Mutating a minibinder against a DUF3303 domain-containing protein

The target is a DUF3303 domain-containing protein from a Solirubrobacterales bacterium.

Target sequence: MIDVEYRAWISIPNFPSAEGDAWEPFIDYMEAAHGEFGPVLGWESGRLANLVMSTDAESPTEAAQVLFAAAADGLRAVDLVDLYPSAVKIELAEDEPVPA

Starting binder sequence: SLLPLKNPGEIGLLIFDSKEEAEKRLEELKEKYNAEIVEYNGKYTVLASYKGDAIPFPEPEKPSIIVFFNKNGKILAVIDDLPQ

Backbone model:
């Protein structure tokens, strides 16, 4: 079994704004419970949050499913039970960050 | 097809080979939805959400695969824009 490292952008529509009560507890939970995925939460525009994570998986769709589950768990943990990740963009991860 | 939408936060999509077909469908959907066309890997995909909701990943910049889910974690569609 050979796993490949994937980087994912998990799109969560209708996430409360960064000035709401959910932002910090959500990312704190993700770091505590799913820290192996390296979660970073960004705010795109309007009501759309992007959660960035990485995982090893056998395929990009497996990576997406694993990371969907982690994000959904975090949303439930902070009582955002009506939200879910509607889309996940998957790319191959690189061994090192590309120099800026 | 993932239309009609039933819940806020859902994304519907329709994939076309032709920009003209995608634009025609887009005009029909804009009466009810926030809708956009995204082009990647030779396809024209119409994405739709409820008005007031954002469209995820409207312009992917790198070779990638985009997976769309329902609320239960089932895959609805996969858009593969990796080079072959």
């Amino acid at each position: 079994m050979i796993d490949v490292e994937y980087r994912a952008w998990i799109s969560i529509p209708n996430f409360p704004s960064a000035e709401g009560d959910a932002w910090e507890p959500f990312i704190d939970y993700m770091e505590a419970a799913h820290g192996e995925f390296g979660p970073v939460l960004g705010w795109e525009s309007g009501r759309l949050a992007n959660l960035v994570m990485s995982t090893d998986a056998e395929s990009p769709t497996e990576a997406a499913q694993v990371l969907f589950a982690a994000a959904a768990d975090g949303l439930r943990a902070v009582d955002l039970v009506d939200l879910y990740p509607s889309a996940v963009k998957i790319e191959l991860a690189e061994d090192e960050p590309v120099p800026a | 097809s993932l239309l009609p939408l039933k819940n806020p936060g859902e994304i519907g999509l329709l994939i076309f080979d032709s920009k003209e077909e995608a634009e025609k469908r887009l005009e029909e959907l804009k009466e009810k939805y926030n809708a956009e066309i995204v082009e990647y890997n030779g396809k024209y995909t119409v994405l739709a959400s409820y008005k007031g909701d954002a469209i995820p990943f409207p312009e992917p910049e790198k070779p990638s695969i985009i997976v769309f889910f329902n609320k239960n974690g089932k895959i609805l569609a996969v858009i593969d824009d990796l080079p072959q």

Every structure and every binding outcome described here is computed by structure prediction; none has been measured in a laboratory.

Q: The starting binder is the first reference. What happens when a mutant carries isoleucine 55 to valine and glycine 73 to glutamate in loops, with phenylalanine 68 to isoleucine and phenylalanine 69 to tryptophan in the fourth strand?

A: It is predicted to bind far more weakly, so the reference stays. In the reference, the binder's Phe69 packs against the target's Ala64, Gln65, Phe68 and Val88, and its backbone pairs with Ser86. The binder's Phe68 rests on the target's Ala87. Ile55 has no steady contact, and Gly73 only grazes the target's Phe68. The mutant yields no trustworthy placement on the target, so no new contacts can be read. Tryptophan's extra bulk may not fit where Phe69 sits, but four mutations arrive together and none can be singled out.

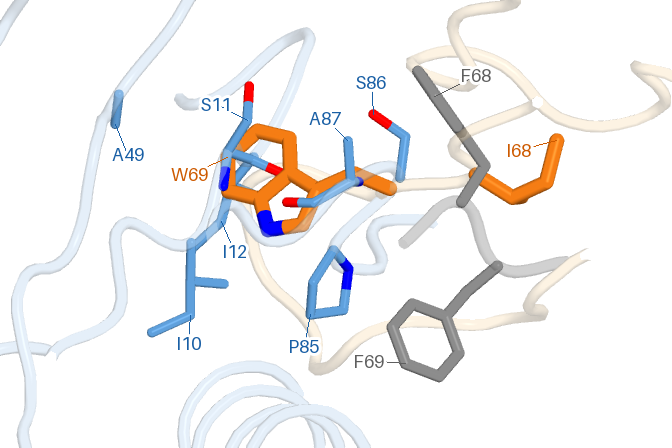
Phenylalanine 68 to isoleucine and phenylalanine 69 to tryptophan, laid onto the earlier design's pose, near target residues Ser11, Ser86 and Ala87; old side chains are gray, new ones orange and target residues blue. Each close-up shows one of several predicted models, with close polar atoms joined by dashes; a bond that most other predictions lack is treated as absent in the text.

Q: Two loop positions change next: proline 8 to threonine and aspartate 53 to glycine. How does this mutant compare with the same reference?

A: It underperforms in silico by a large margin, and the reference is kept. Both original side chains touch the target's Asn14 only lightly, and the mutant has no reliable pose to show what replaces them. Glycine has no side chain to offer Asn14 and tends to loosen a loop, which may contribute. Such faint contacts do not really explain so large a predicted loss.

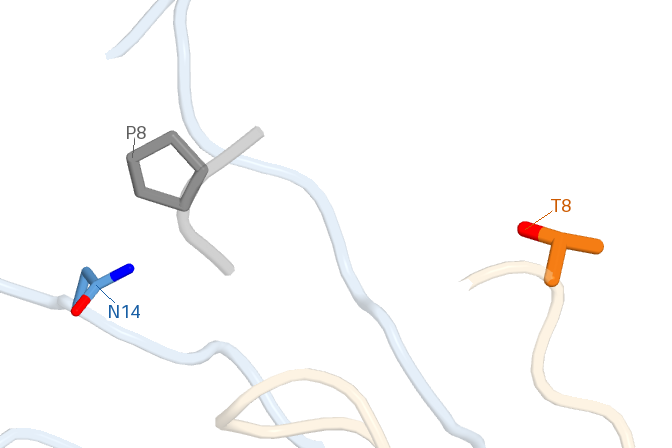
Proline 8 to threonine, laid onto the earlier design's pose, near target residue Asn14.

Q: What do two conservative swaps do, isoleucine 37 to leucine in the second strand and isoleucine 65 to valine in the fourth?

A: This mutant is predicted to bind more tightly and becomes the new reference. Position 37 has no steady target contact before or after. Val65 keeps what Ile65 had: packing on the target's Pro60 and backbone pairing with Ile90. The visible differences lie in the nearby loop, where Asp53 now hydrogen-bonds to Asn14, Pro56 reaches Pro13 and Pro58 reaches Ala87, while Phe57 gives up Trp9, Ala87 and Val88. The slightly smaller valine may let the strand settle differently, though the two mutations are not separated.

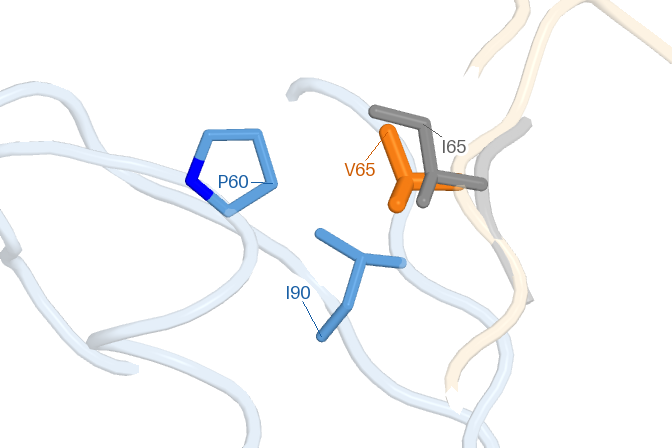
Isoleucine 65 to valine, with target residues Pro60 and Ile90.

Q: Starting from that reference, what is the effect of phenylalanine 57 to threonine in a loop, with proline 63 to glycine and serine 64 to threonine in the fourth strand?

A: The trio is expected to enhance affinity, and the mutant is carried forward as the reference. Phe57 had already lost its steady contacts, so threonine removes little there. Gly63 still only brushes the target, and Thr64 packs on Lys89 just as Ser64 did. The larger change is in charge pairing: the binder's Lys62 loses its salt bridge with Glu91, while the binder's Glu61 gains one with Lys89, although it also sits near the like-charged Glu91. Replacing an exposed aromatic with a polar side chain may help, but the credit belongs to the group.

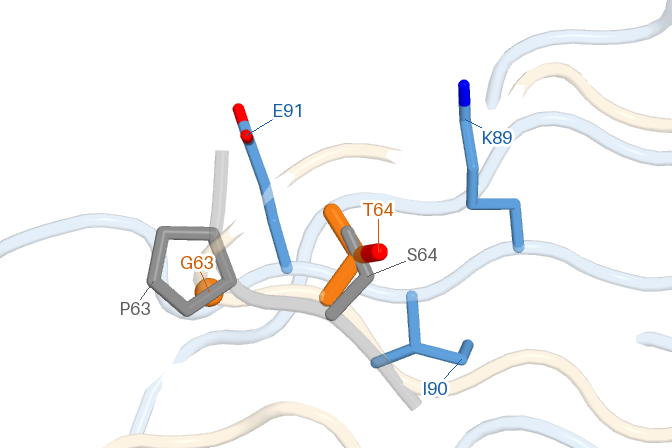
Proline 63 to glycine and serine 64 to threonine, with target residues Lys89, Ile90 and Glu91.

Q: Now two loop positions change, proline 56 to serine and glutamate 61 to arginine. What is predicted?

A: A large loss is predicted, and the reference does not change. Pro56 had packed on the target's Pro13 and Ala87; Ser56 keeps only Pro13. Glu61 had formed a salt bridge with Lys89, whereas Arg61 places a positive charge beside that positive lysine. Nearby, Gly52 loses its backbone hydrogen bond to Arg47, and Ala54 no longer packs on Pro13. Charge repulsion at Lys89 is a likely contributor, though the share due to Ser56 is unknown.

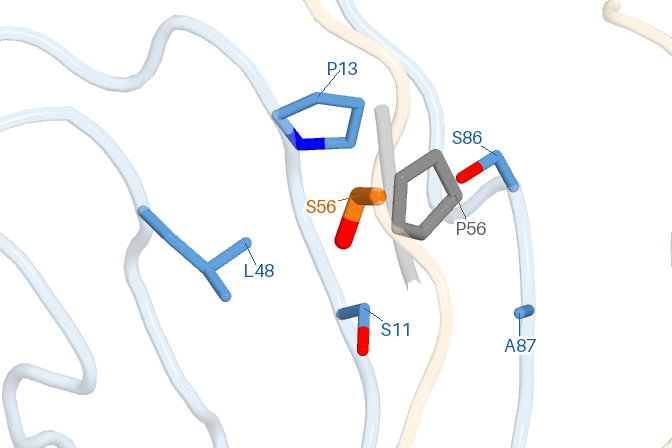
Proline 56 to serine, with target residues Ser11, Pro13, Leu48, Ser86 and Ala87.

Q: How does a mutant fare with glycine 52 to alanine and glycine 73 to serine in loops, plus isoleucine 66 to threonine in the fourth strand?

A: It is predicted to be strongly deleterious, leaving the reference in place. There, the backbone of Gly52 hydrogen-bonds to the target's Arg47, Ile66 packs on Lys89, and Gly73 lies at the edge of the target's Phe68. The mutant gives no dependable pose. Threonine is smaller and more polar than isoleucine, so weaker packing at position 66 is a reasonable suspicion, but the two glycine replacements may matter as well.

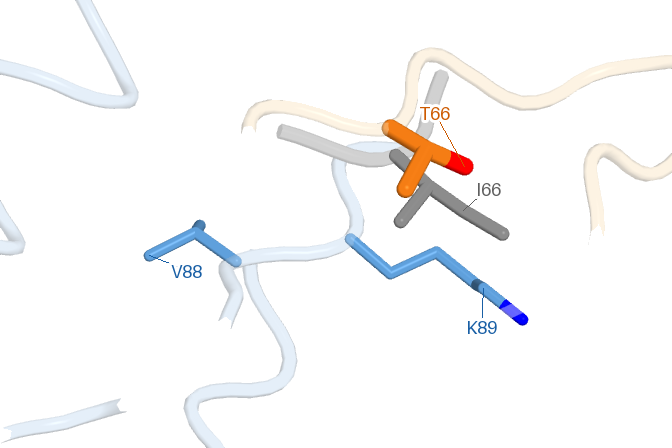
Isoleucine 66 to threonine, with target residues Val88 and Lys89.

Q: What follows from aspartate 53 to serine, alanine 54 to phenylalanine and lysine 71 to tyrosine in loops, together with valine 67 to phenylalanine in the fourth strand?

A: Affinity is expected to drop sharply, and the reference holds. It has Asp53 hydrogen-bonding to Asn14, Ala54 packing on Pro13 and Arg47 while its backbone bonds to Asn14, Val67 packing on Ala64 and pairing with Val88, and Lys71 packing on Tyr84. None of this can be traced in the mutant, whose placement is unresolved. Adding two bulky aromatics where alanine and valine fit closely may cause crowding, but the mutations cannot be told apart.

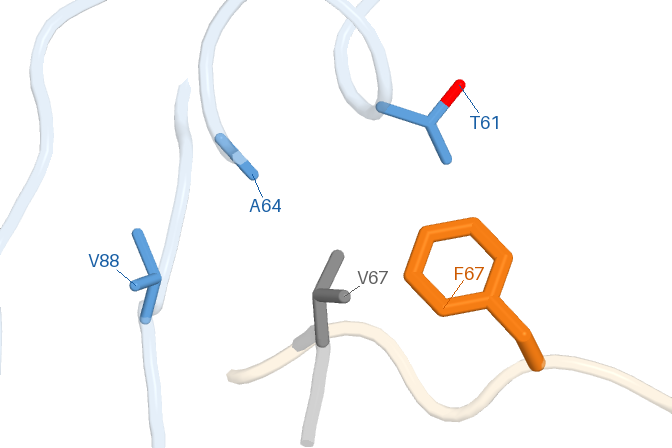
Valine 67 to phenylalanine, laid onto the earlier design's pose, near target residues Thr61, Ala64 and Val88.

Q: Next come glutamate 10 to aspartate and aspartate 53 to tyrosine in loops, leucine 13 to valine in the first strand, and valine 38 to leucine in the second. Where does this mutant land?

A: It outperforms the reference in silico and replaces it. Tyr53 gives up the hydrogen bond to the target's Asn14 but still packs on it. Asp10, like Glu10, just grazes Tyr84, and positions 13 and 38 have no steady target contact either way. Elsewhere, Pro56 adds packing on Ser86, Glu61 packs on Lys89 and is no longer crowded by Glu91, and Lys71 forms a salt bridge with Asp82; Ala54 loses Pro13. The added charge pairing may help, but which mutation brings it about is unclear.

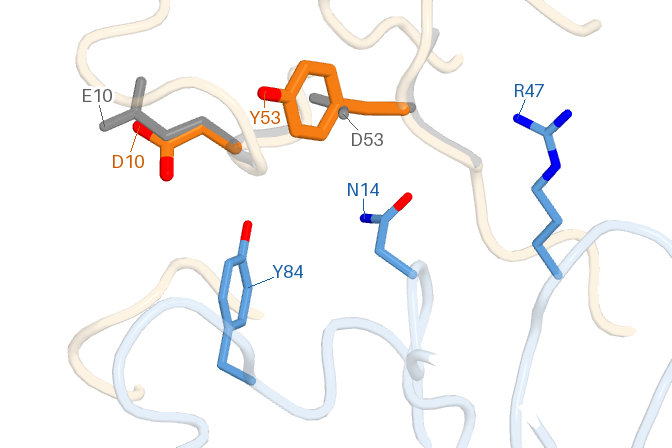
Glutamate 10 to aspartate and aspartate 53 to tyrosine, with target residues Asn14, Arg47 and Tyr84.

Q: Three positions in the fourth strand change at once: threonine 64 to valine, isoleucine 66 to phenylalanine and phenylalanine 69 to valine. What is the result?

A: The mutant is predicted to bind much more weakly, so the reference remains. Thr64 and Ile66 both pack on the target's Lys89, and Phe69 covers Ala64, Gln65, Phe68 and Val88. No confident arrangement emerges for the mutant. Valine is much smaller than phenylalanine and probably fills the space at position 69 poorly, though the other two mutations could share the blame.

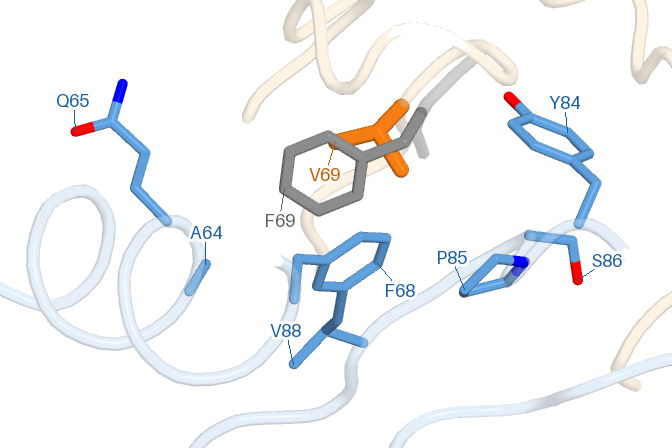
Phenylalanine 69 to valine, with target residues including Ala64, Gln65, Phe68, Ser86 and Val88.

Q: What if aspartate 10 returns to glutamate and alanine 54 becomes valine in loops, while threonine 45 becomes isoleucine in the third strand and threonine 64 returns to serine in the fourth?

A: A plain loss is predicted, and the reference is retained. The contacts look largely intact: Glu10 still skims Tyr84, Ser64 still packs on Lys89, and Val54 keeps the backbone hydrogen bond to Asn14 while adding packing on Pro13 and Asn14. Position 45 has no steady contact in either version. Less favorably, Glu61 stops packing on Lys89 and again lies near the like-charged Glu91, a possible cost. The contacts do not fully account for the result.

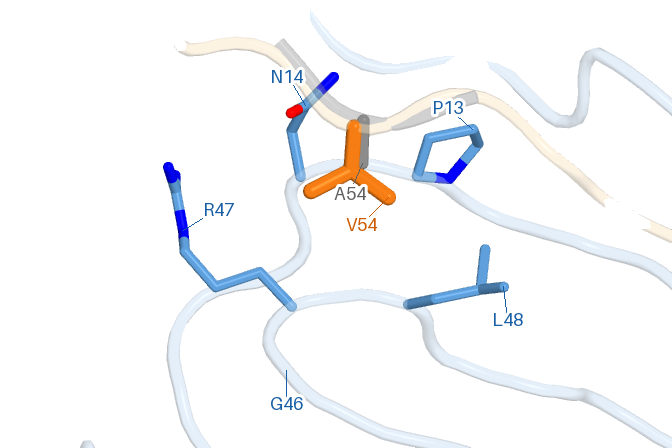
Alanine 54 to valine, with target residues Pro13, Asn14, Gly46, Arg47 and Leu48.

Q: How does the reference respond to glycine 9 to leucine in a loop and phenylalanine 68 to valine in the fourth strand?

A: The pair is predicted to be strongly deleterious and is not carried forward. Leu9 actually gains contacts, packing on the target's Asn14, Asp82 and Leu83, where Gly9 had only brushed Asn14 and Tyr84. Meanwhile Val68 has only a marginal touch on Ser86 and Ala87 in place of Phe68's packing on Ala87, and the binder's Leu82 loses Pro60 and Leu92. The smaller side chain at 68 may leave a gap; new contacts at position 9 evidently do not make up the difference.

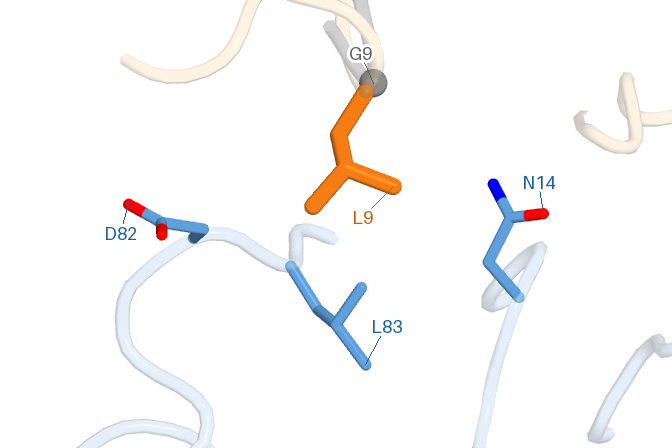
Glycine 9 to leucine, with target residues Asn14, Asp82 and Leu83.

Q: What do phenylalanine 69 to methionine in the fourth strand and leucine 82 to isoleucine in a loop do?

A: They produce a large predicted loss, and the reference stands. Met69 keeps the backbone pairing with Ser86 and the packing on Gln65 and Phe68, but loses Ala64 and Val88. Ile82 has no steady contact, whereas Leu82 packs on Pro60 and Leu92. Ile11 also loses its contacts with Tyr84 and Ser86, and Lys71 its salt bridge with Asp82. Methionine lacks phenylalanine's flat aromatic ring, which may matter here, but the damage is spread over both mutations.

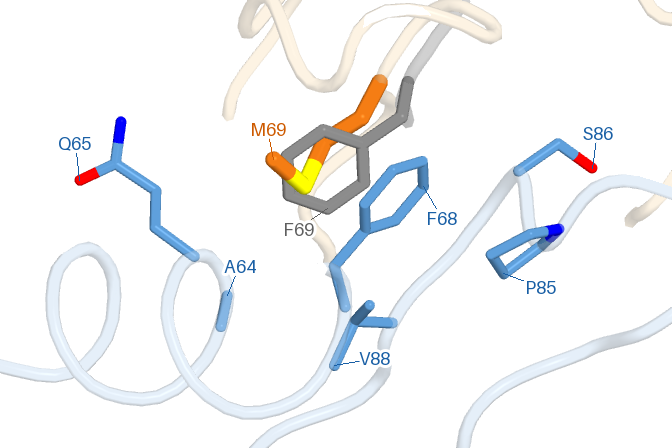
Phenylalanine 69 to methionine, with target residues Ala64, Gln65, Phe68, Pro85, Ser86 and Val88.

Q: Larger aromatics enter at three places: isoleucine 55 to tyrosine in a loop, with valine 65 to phenylalanine and valine 67 to tyrosine in the fourth strand. What is predicted?

A: The mutant underperforms in silico by a wide margin, and the reference is unchanged. Tyr67 makes more contacts than Val67, packing on Pro60, Thr61, Ala64 and Ile90 and hydrogen-bonding to Thr61. Phe65 keeps its backbone pairing with Ile90 but loses Pro60, and Tyr55 gains nothing steady. The whole binder shifts, costing Ile11 its contacts with Tyr84 and Ser86, and Tyr53 its packing on Asn14. The added bulk probably forces that shift, although its source among the three is not resolved.

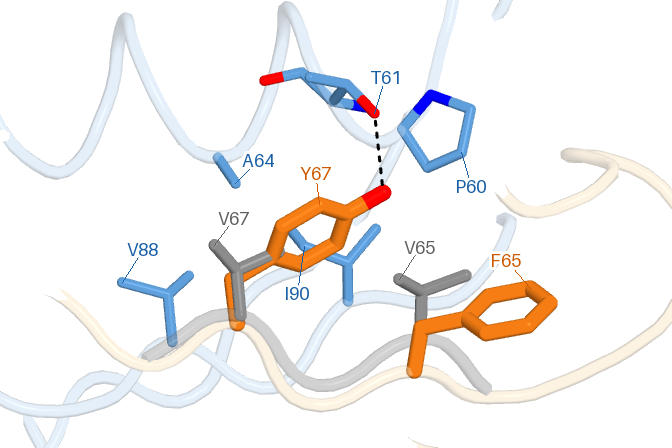
Valine 65 to phenylalanine and valine 67 to tyrosine, with target residues Pro60, Thr61, Ala64, Val88 and Ile90.

Q: And isoleucine 11 to threonine and glutamine 84 to methionine in loops, with phenylalanine 68 to leucine in the fourth strand?

A: Affinity is expected to fall far below that of the reference, which is kept. Thr11 retains the backbone hydrogen bond to the target's Tyr84 but loses packing on Ser86. Leu68 still packs on Ala87, and position 84 touches nothing steadily before or after. Leu82 loses Leu92, and Glu61 moves close to Glu91. Losing greasy surface at position 11 may contribute, but these modest changes do not explain the size of the predicted loss.

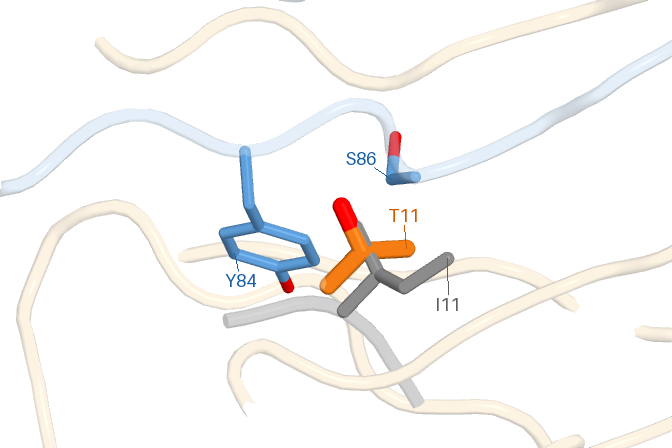
Isoleucine 11 to threonine, with target residues Tyr84 and Ser86.

Q: What is the effect of tyrosine 53 to phenylalanine and alanine 54 to valine in a loop, along with threonine 64 to serine in the fourth strand?

A: The combination is predicted to be neutral, so the reference stays as it is. Phe53 packs on the target's Asn14 as Tyr53 does, which suggests that the tyrosine's hydroxyl adds little. Val54 keeps the backbone bond to Asn14 and gains packing on Pro13 and Arg47, and Ser64 still rests on Lys89. Valine 54 and serine 64 also appeared together in the mutant with glutamate 10 and isoleucine 45, so that pair alone may not explain its predicted loss.

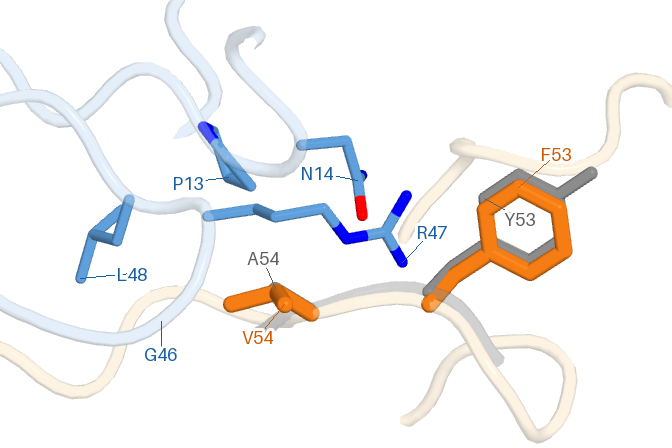
Tyrosine 53 to phenylalanine and alanine 54 to valine, with target residues Pro13, Asn14, Gly46, Arg47 and Leu48.

Q: How does a mutant with isoleucine 66 to leucine in the fourth strand and lysine 71 to isoleucine in a loop compare?

A: It is predicted to bind far more weakly and leaves the reference in place. Lys71 forms a salt bridge with the target's Asp82, hydrogen-bonds to the backbone of Val81 and packs on Tyr84; Ile66 packs on Lys89. The mutant has no settled pose. Isoleucine carries no charge, so it cannot replace the salt bridge, a likely part of the loss. The leucine at position 66 remains untested by itself.

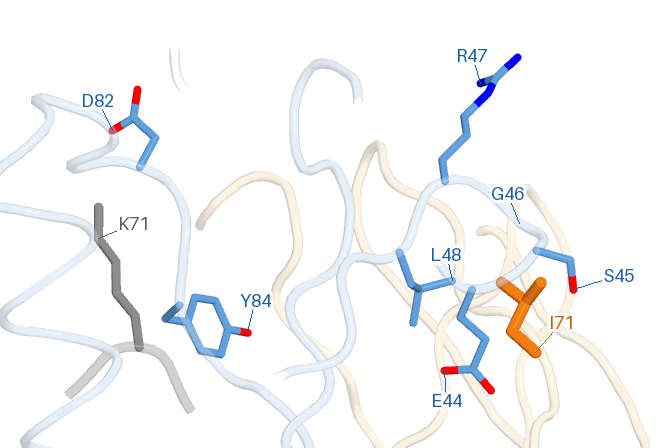
Lysine 71 to isoleucine, laid onto the earlier design's pose, near target residues including Arg47, Asp82 and Tyr84.

Q: What happens with proline 56 to valine in a loop, and valine 65 to leucine and phenylalanine 69 to tyrosine in the fourth strand?

A: A large loss is predicted, and the reference is not replaced. It has Pro56 packed on the target's Pro13, Ser86 and Ala87, Val65 on Pro60, and Phe69 in its usual cluster of Ala64, Gln65, Phe68 and Val88. The mutant's placement is too uncertain to compare. Tyrosine adds a polar hydroxyl to a mostly greasy contact, which may be unwelcome, but the three mutations are not separated.

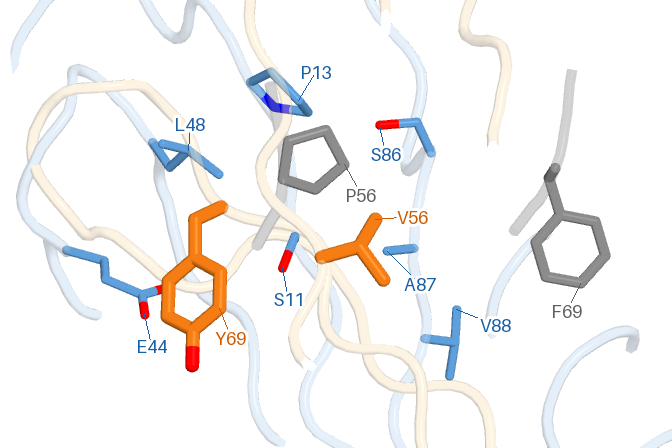
Proline 56 to valine and phenylalanine 69 to tyrosine, laid onto the earlier design's pose, near target residues including Pro13, Ser86, Ala87 and Val88.

Q: Which design is the overall best?

A: It is the reference that gained aspartate 10, valine 13, leucine 38 and tyrosine 53, on top of leucine 37, threonine 57, glycine 63, threonine 64 and valine 65. It is predicted to bind far more tightly than the starting binder.

Final binder sequence: SLLPLKNPGDIGVLIFDSKEEAEKRLEELKEKYNAELLEYNGKYTVLASYKGYAIPTPEPEKGTVIVFFNKNGKILAVIDDLPQ

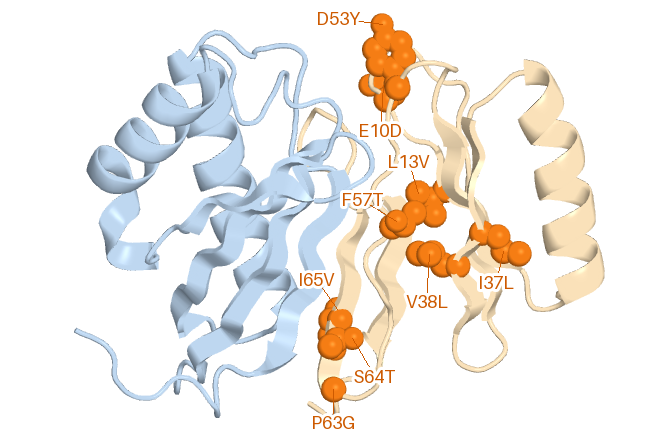
The whole final complex, with the target in pale blue, the binder in pale orange and the side chains that differ from the start as orange spheres.

Q: What does this target want from a binder?

A: The predictions favor a fourth strand that pairs by its backbone with the target's Ser86, Val88 and Ile90 and carries well-fitted greasy side chains. Phenylalanine is favored at 69, where tryptophan, valine, methionine and tyrosine all come with large predicted losses, and at 68, where isoleucine, valine and leucine do too. Isoleucine is favored at 66 and compact valine at 65 and 67. Each of those failures included other mutations, so these are consistent patterns rather than isolated effects.

Around the strand, the predictions favor charges that complement the target: glutamate at 61 facing Lys89, and lysine at 71 facing Asp82. Proline at 56 suits the surface formed by Pro13, Ser86 and Ala87, and leucine at 82 covers Pro60 and Leu92. An aromatic at 53 can rest on Asn14, with tyrosine and phenylalanine looking equivalent, while position 64 seems to accept threonine or serine.

The things to avoid are like charges beside Lys89 or Glu91, oversized side chains at 65 and 67, and trading away the phenylalanines. Extra contacts are not enough by themselves: leucine at 9 and tyrosine at 67 both gained them in mutants predicted to bind much more weakly.